# A nanobody against a Bordetella DUF1488 protein

Our target is a DUF1488 domain-containing protein from Bordetella, or possibly one domain of it. The site we are looking at joins its N-terminal loop and a short stretch of strand to a helical surface.

Here is the target: MSFDPDARIDGGDVRFTMHFPDGMRTVRIRGDALAEYFGADSGGSRMLEAYRANFRAIHALAQQLGAAHAGDVTITADDLRAAGHARR

And here is the starting nanobody: EVQLVESGGGLVQPGGSLTLSCAASGFTSPPDFMAWYRQAPGKKRELVAGILTDGDTDYMDSVKGRFTISRDNAKNSVYLQMNSLRAEDTAVYYCAAYYFTPDGSISYWGQGTLVTVSS

Modelled complex:
Amino acid sequence: MSFDPDARIDGGDVRFTMHFPDGMRTVRIRGDALAEYFGADSGGSRMLEAYRANFRAIHALAQQLGAAHAGDVTITADDLRAAGHARR
Amino acid sequence: EVQLVESGGGLVQPGGSLTLSCAASGFTSPPDFMAWYRQAPGKKRELVAGILTDGDTDYMDSVKGRFTISRDNAKNSVYLQMNSLRAEDTAVYYCAAYYFTPDGSISYWGQGTLVTVSS
């Protein structure tokens, strides 16, 4: 399931949960990553709107990053650049 | 007052089908997201299927191809067609409706309807 209607702002980031092969994990995407790649305003305005509009891409990257490590996943602007996403 | 009432649960044989319905009242606009959750005894509640106002859907992996969610925005109703049911689908199924906010969401929940899949 890619939808997470309970995603929320946490410390300037968006925090949500996802299923991984080893169970449920917490995932966050940095606010600056949302601003740079998904159209959130600098300073955190409309972060959840940007997350919700792009949740499939964000969740796909989270699955890739989580395959390399156990535990919680943090998505950074560098991760998006490395995955080939275009800046906004 | 917002109310969500589920119906359509019952006892069904493995491989059988059920349709769950959720009647909604008290909403002034269509919810941004409507969903079916389920909870089996001793387990955490899990999101089974969700549908956005525009009709975009997604499903948990174990039900893909077997379950179909749909909604009627005029009635603020949501439905779950469940086919090829298995014993592992036994749970109380809950209807939920969400309004998205800039910093989170507001959700409304039904009381649940029991689905039992057994020989």

Numbering is sequential along each chain, with no antibody scheme applied. All structures and effects on binding are computed, not measured. Each trial makes replacements in the best binder so far, the incumbent, and is compared with it.

## CDR3 at the target's Pro5 and Arg52

We begin with S105R, at a CDR3 serine that hydrogen-bonds to the backbone of target Pro5. Predicted affinity decreases. No reliable pose emerges, so we can only suspect that arginine is too bulky here.

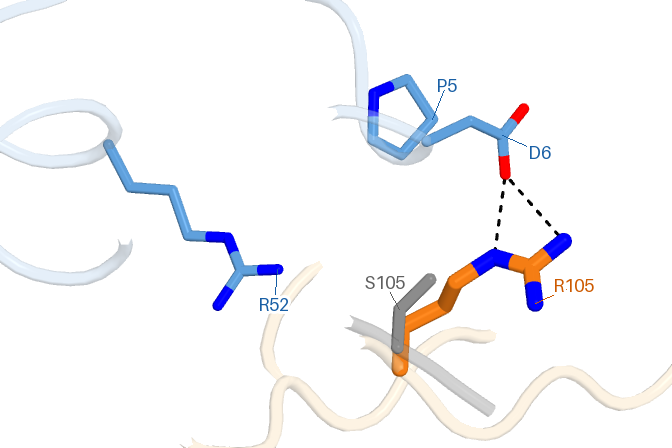
S105R, with the old side chain gray, the new one orange, and target Pro5, Asp6 and Arg52 blue. Here and below, any dashes link polar atoms that lie close in one sampled model; some don't hold up in repeat predictions, and the text doesn't count them.

Next, F100R replaces a CDR3 ring resting on target Pro5 and Arg52. The predicted effect is strongly negative. The binder cannot be placed with confidence, plausibly because a nonpolar contact gives way to a positive charge beside another arginine.

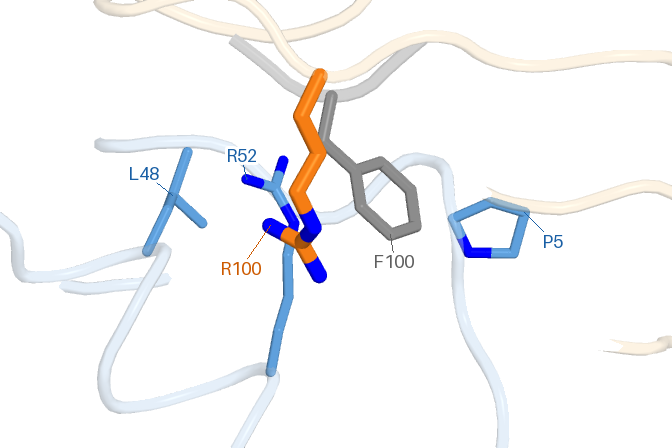
F100R laid onto the incumbent's pose, with target Pro5, Leu48 and Arg52.

Now take T57I, F100D and G104F together. Besides that same ring, they alter Thr57 in CDR2 and Gly104 in CDR3, whose backbones hydrogen-bond to target Arg56 and Arg52, respectively. Predicted affinity decreases sharply, and the pose is uncertain. Losing the ring might suffice, but we cannot separate the three.

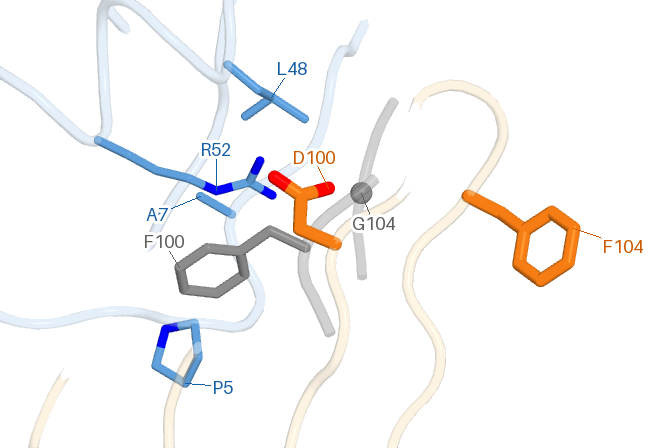
F100D and G104F laid onto the incumbent's pose, with target Pro5, Ala7, Leu48 and Arg52.

G50Q and Y59H change CDR2 residues that graze the target's N-terminus, while Y98F removes the hydroxyl from a CDR3 tyrosine that lies against target Pro5 and hydrogen-bonds to Asp6. The combination is expected to reduce affinity greatly. There is no dependable structure to inspect; the missing hydroxyl and crowding at position 50 are both possible causes.

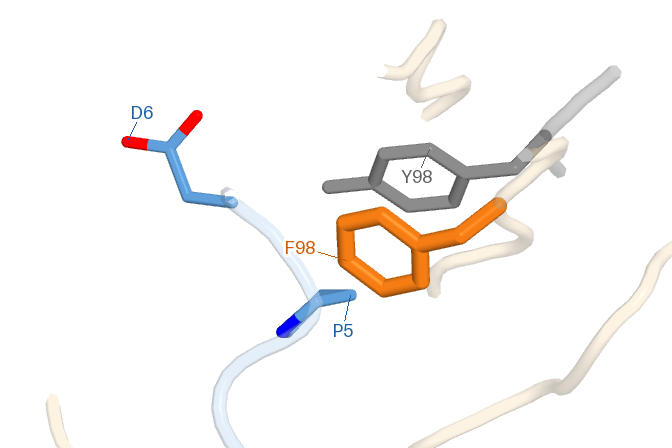
Y98F beside target Pro5 and Asp6.

## The tip and flank of CDR3

Still on the starting design, we try P102A, where the proline only brushes target Ile9 and Leu48. Predicted affinity is essentially unchanged, and proline stays. Alanine skims the same residues and target Ser45, suggesting that little depends on this ring.

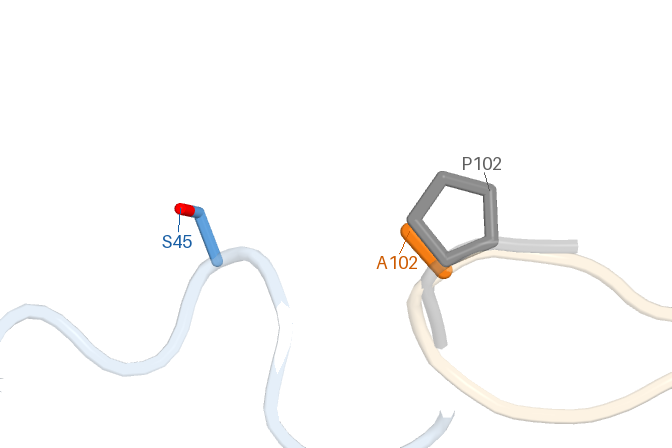
P102A near target Ser45.

S107K replaces a CDR3 serine with no lasting target contact. Predicted affinity increases greatly, and this becomes the incumbent. Lys107 forms a salt bridge with target Asp6, and binder Asp58 gains a hydrogen bond to the backbone of target Phe3, while binder Leu52 and Ser105 lose their contacts. Pairing opposite charges is sensible chemistry, but the wider readjustment may matter too.

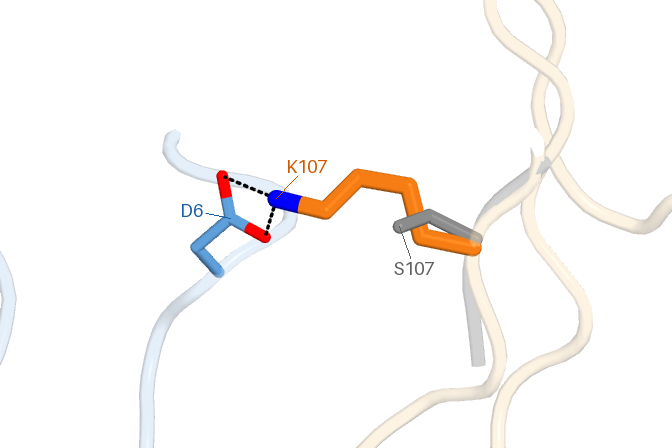
S107K beside target Asp6.

K107P then replaces the lysine bridging to Asp6. The predicted effect is about neutral, and we keep lysine. Proline makes no stable contact, though binder Ser105 regains its bond to target Pro5. So the salt bridge alone cannot explain the advantage over serine; perhaps both lysine and proline favor a useful loop shape.

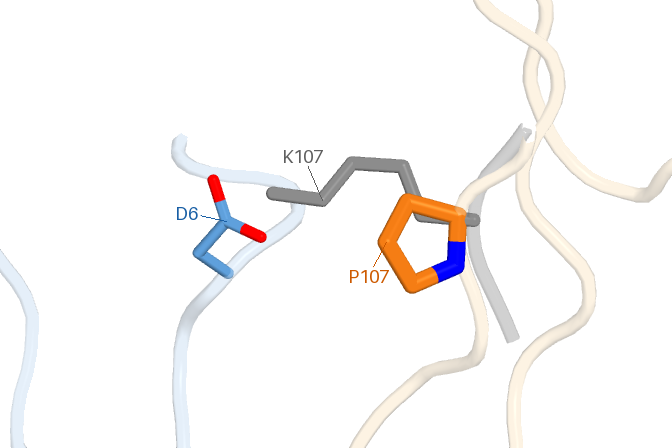
K107P beside target Asp6.

Back at the tip, D103V changes an aspartate lightly touching target Ile9 and Leu48. Predicted affinity holds about level, and the incumbent stands. Valine touches them just as lightly, apparently burying too little surface to matter.

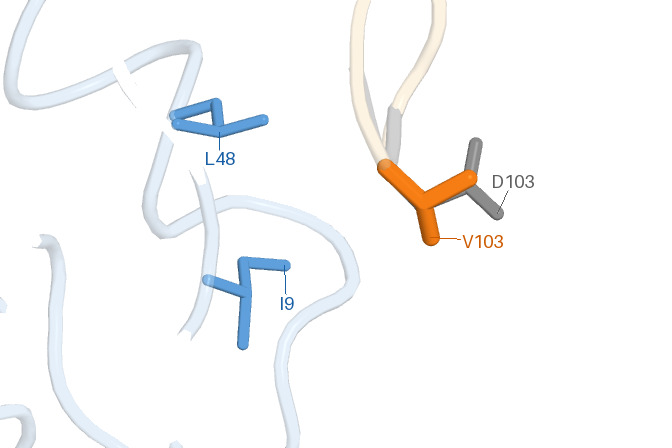
D103V near target Ile9 and Leu48.

## CDR2 and the surface around target Phe3

Binder Asp58 lies against target Met1 and Ser2 and bonds to the Phe3 backbone. D58Y changes it, alongside G104S and K107A, at the partners of target Arg52 and Asp6. The predicted effect is heavily negative. The nanobody adopts a different pose, with Tyr58 on target Ala60 and Leu61, Ser104 near target Thr17, His19 and His59, and Ala107 out of contact. Disturbing several anchors at once probably costs it the original site.

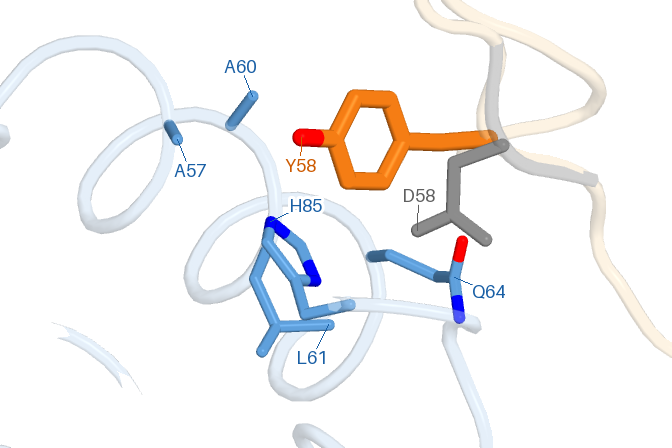
D58Y with the old binder laid onto the new pose, near target Ala57, Ala60, Leu61, Gln64 and His85.

T57A, on its own, trims the residue whose backbone bonds to target Arg56. Predicted affinity decreases. That bond disappears, as does the one from binder Asp58 to target Phe3. Alanine has the same backbone groups, so threonine may help position this segment in the present incumbent.

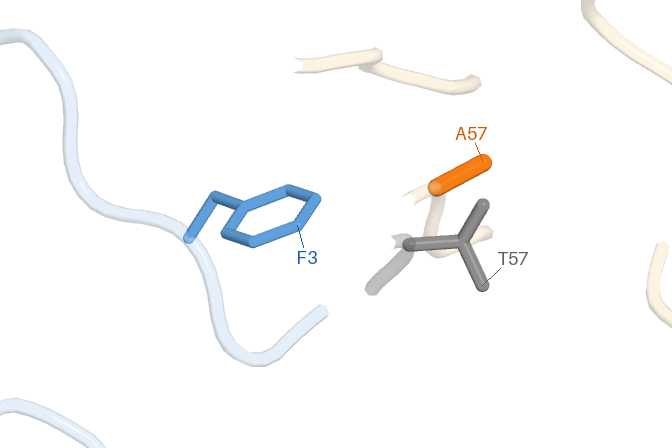
T57A with target Phe3.

What about D58Y alone, at the aspartate holding the target's N-terminal loop? It is expected to reduce affinity. Tyrosine rests on target Ser2 without bonding to Phe3, and binder Thr57 loses its bond to target Arg56. A compact carboxylate seems better suited to this exposed backbone.

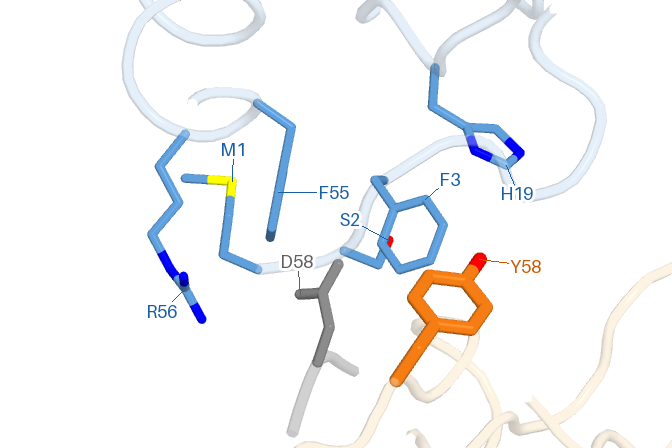
D58Y among target Met1, Ser2, Phe3, His19, Phe55 and Arg56.

F33S, Y59T and F100I come together. Phe33 in CDR1 contacts target Phe3 and Pro5, Phe100 now contacts both of those plus Arg52, and Tyr59 grazes target Met1. Predicted affinity decreases steeply. No convincing pose remains, possibly because the smaller side chains leave the target's nonpolar patch poorly covered.

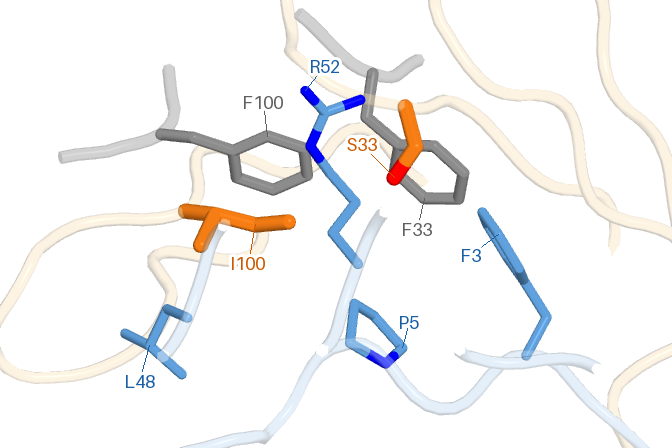
F100I and F33S with target Phe3, Pro5, Leu48 and Arg52.

Now consider L52F, T57A and D103V. In the incumbent, CDR2's Leu52 has no persistent contact, Thr57 bonds to target Arg56, and Asp103 brushes target Ile9 and Leu48. The predicted effect is positive, and all three are carried forward.

Phe52 settles against target Phe3 and Phe55, Val103 against target Ile9, and binder Asp58 also reaches Phe55. This time Ala57 keeps the backbone bond to Arg56. The aromatic cluster is an appealing explanation, since neither other replacement helps alone, but L52F is not isolated and the three may cooperate.

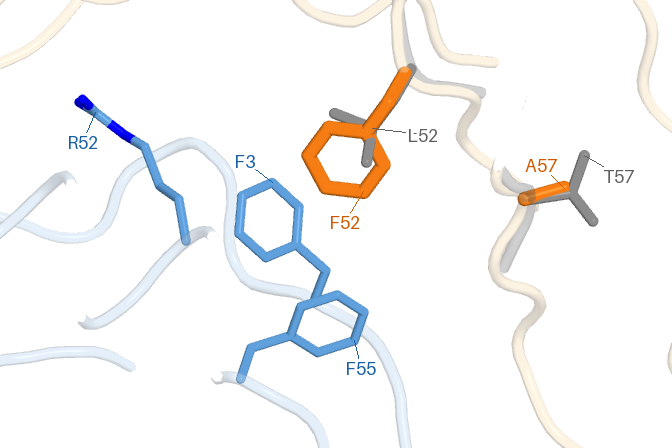
L52F and T57A with target Phe3, Arg52 and Phe55.

## Across the site, from target Asp6 to Arg56

Y59Q, T101W and K107R alter a tyrosine skimming target Met1 and Ser2, a CDR3 threonine whose backbone bonds to target Arg52, and the lysine paired with Asp6. We see a large decrease in predicted affinity. The backbone bond and salt bridge survive, but the pose shifts. Gln59 makes no regular contact, framework Leu47 leaves target Pro5, and binder Asp58 loses target Phe3 and Phe55. Tryptophan's bulk could be involved, though no replacement can be singled out.

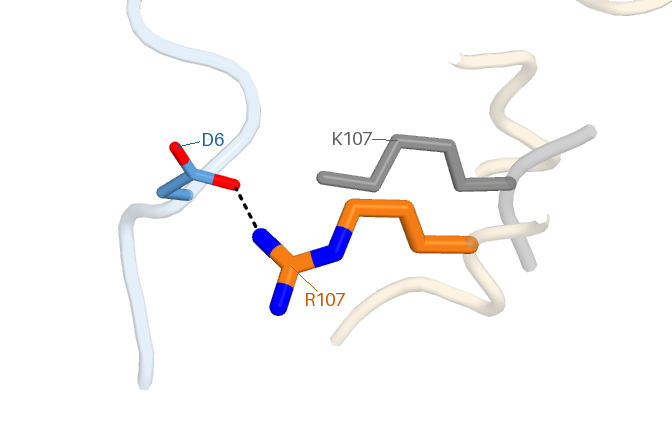
K107R beside target Asp6.

F52D, D58L and F100W replace three residues surrounding target Phe3: two rings and the aspartate bonded to its backbone. The predicted effect is severely negative. Asp52 is disengaged, Leu58 meets target Met1, Phe3 and Phe55, and Trp100 retains target Pro5 and Arg52. Binder Val103 gains a backbone bond with target Ile9, but the Asp56 salt bridge and Ala57 bond to target Arg56 vanish, along with Thr101's bond to Arg52. The new contacts apparently cannot repay those losses.

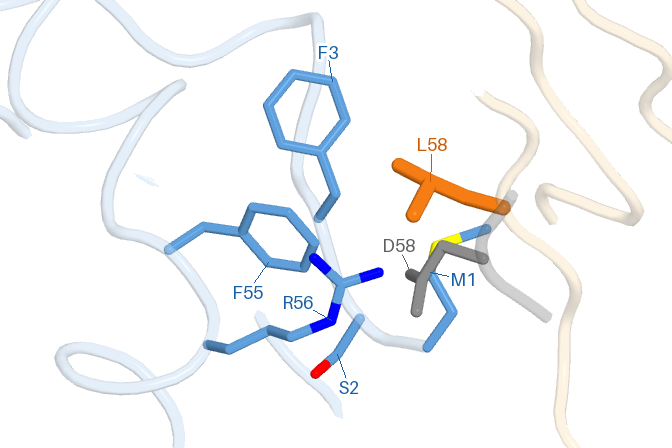
D58L among target Met1, Ser2, Phe3, Phe55 and Arg56.

F52L and K107S restore the starting residues at the ring on target Phe3 and Phe55 and the lysine on Asp6, while T53S changes a CDR2 residue without a regular partner. This is expected to reduce affinity substantially. Leu52 reaches only Phe3, neither serine engages, and binder Asp58 trades target Phe3 and Phe55 for Met1. Binder Val103 and Ser105 gain bonds to the target backbone, seemingly too little to offset the lost contacts.

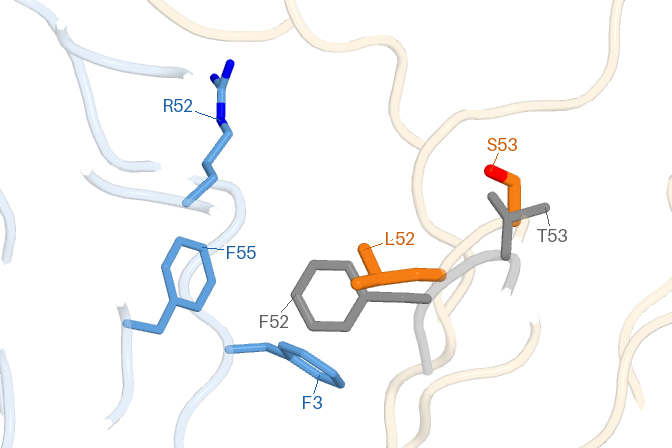
F52L and T53S with target Phe3, Arg52 and Phe55.

F100E puts an acid in place of the ring touching target Phe3, Pro5 and Arg52. Predicted affinity decreases drastically, with no trustworthy pose. You might expect glutamate to pair with arginine, but either charge fares badly here, suggesting that nonpolar packing is what counts.

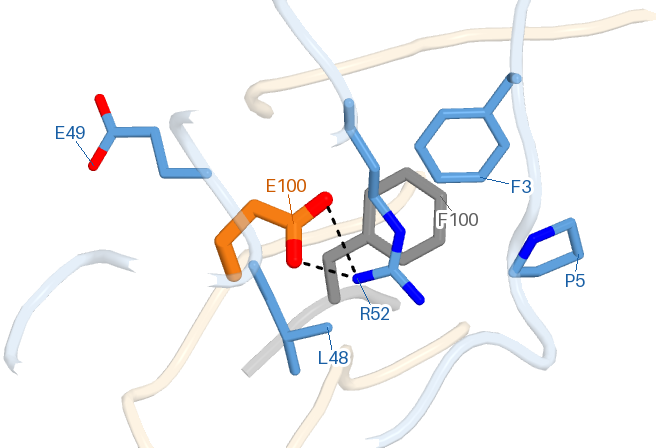
F100E with target Phe3, Pro5, Leu48, Glu49 and Arg52.

Y98L replaces the tyrosine that covers target Pro5 and hydrogen-bonds to Asp6. The predicted effect is strongly negative. Leucine keeps Pro5 but loses Asp6, and binder Phe100 slips off Pro5. Tyrosine probably both supplies a polar contact and supports its neighboring ring.

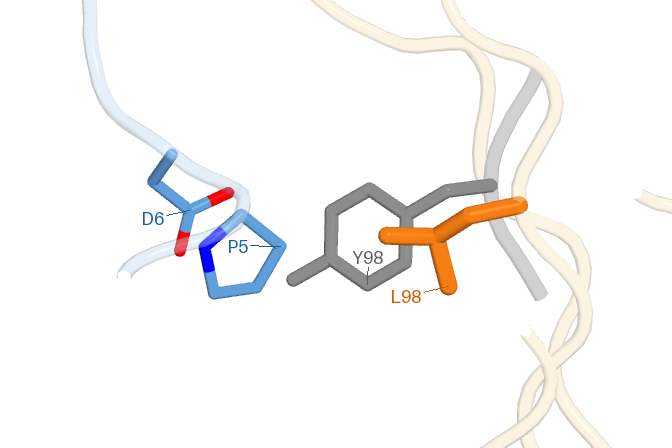
Y98L beside target Pro5 and Asp6.

## The whole interface

The best design carries L52F, T57A, D103V and S107K. Its interface is confidently modelled, and its predicted affinity is far above the start's.

Here is its sequence: EVQLVESGGGLVQPGGSLTLSCAASGFTSPPDFMAWYRQAPGKKRELVAGIFTDGDADYMDSVKGRFTISRDNAKNSVYLQMNSLRAEDTAVYYCAAYYFTPVGSIKYWGQGTLVTVSS

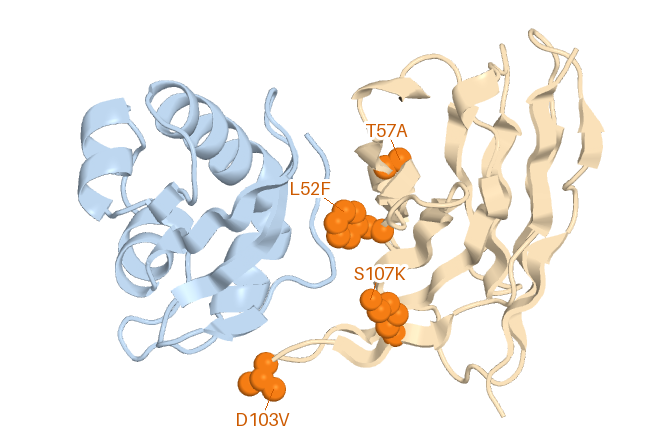
The final complex, with the target pale blue, the binder pale orange, and side chains that differ from the start as orange spheres.

So what does this target want? The predictions favor aromatic rings around its Phe3, Pro5 and Phe55: phenylalanines at binder positions 33, 52 and 100, and tyrosine at 98, which also bonds to target Asp6. Around them, the favored design has Asp58 facing the target's N-terminal backbone, Asp56 paired with target Arg56, and backbone bonds from positions 57, 101 and 104 to the target's Arg56 and Arg52.

At binder position 107, lysine is favored over serine, with proline doing about as well where tried. The tip tolerates Ala102 or Val103, while Ala57 depends on its context. The predictions argue against charge at 100, leucine at 98, tyrosine at 58, arginine at 105, and disturbing several established contacts at once.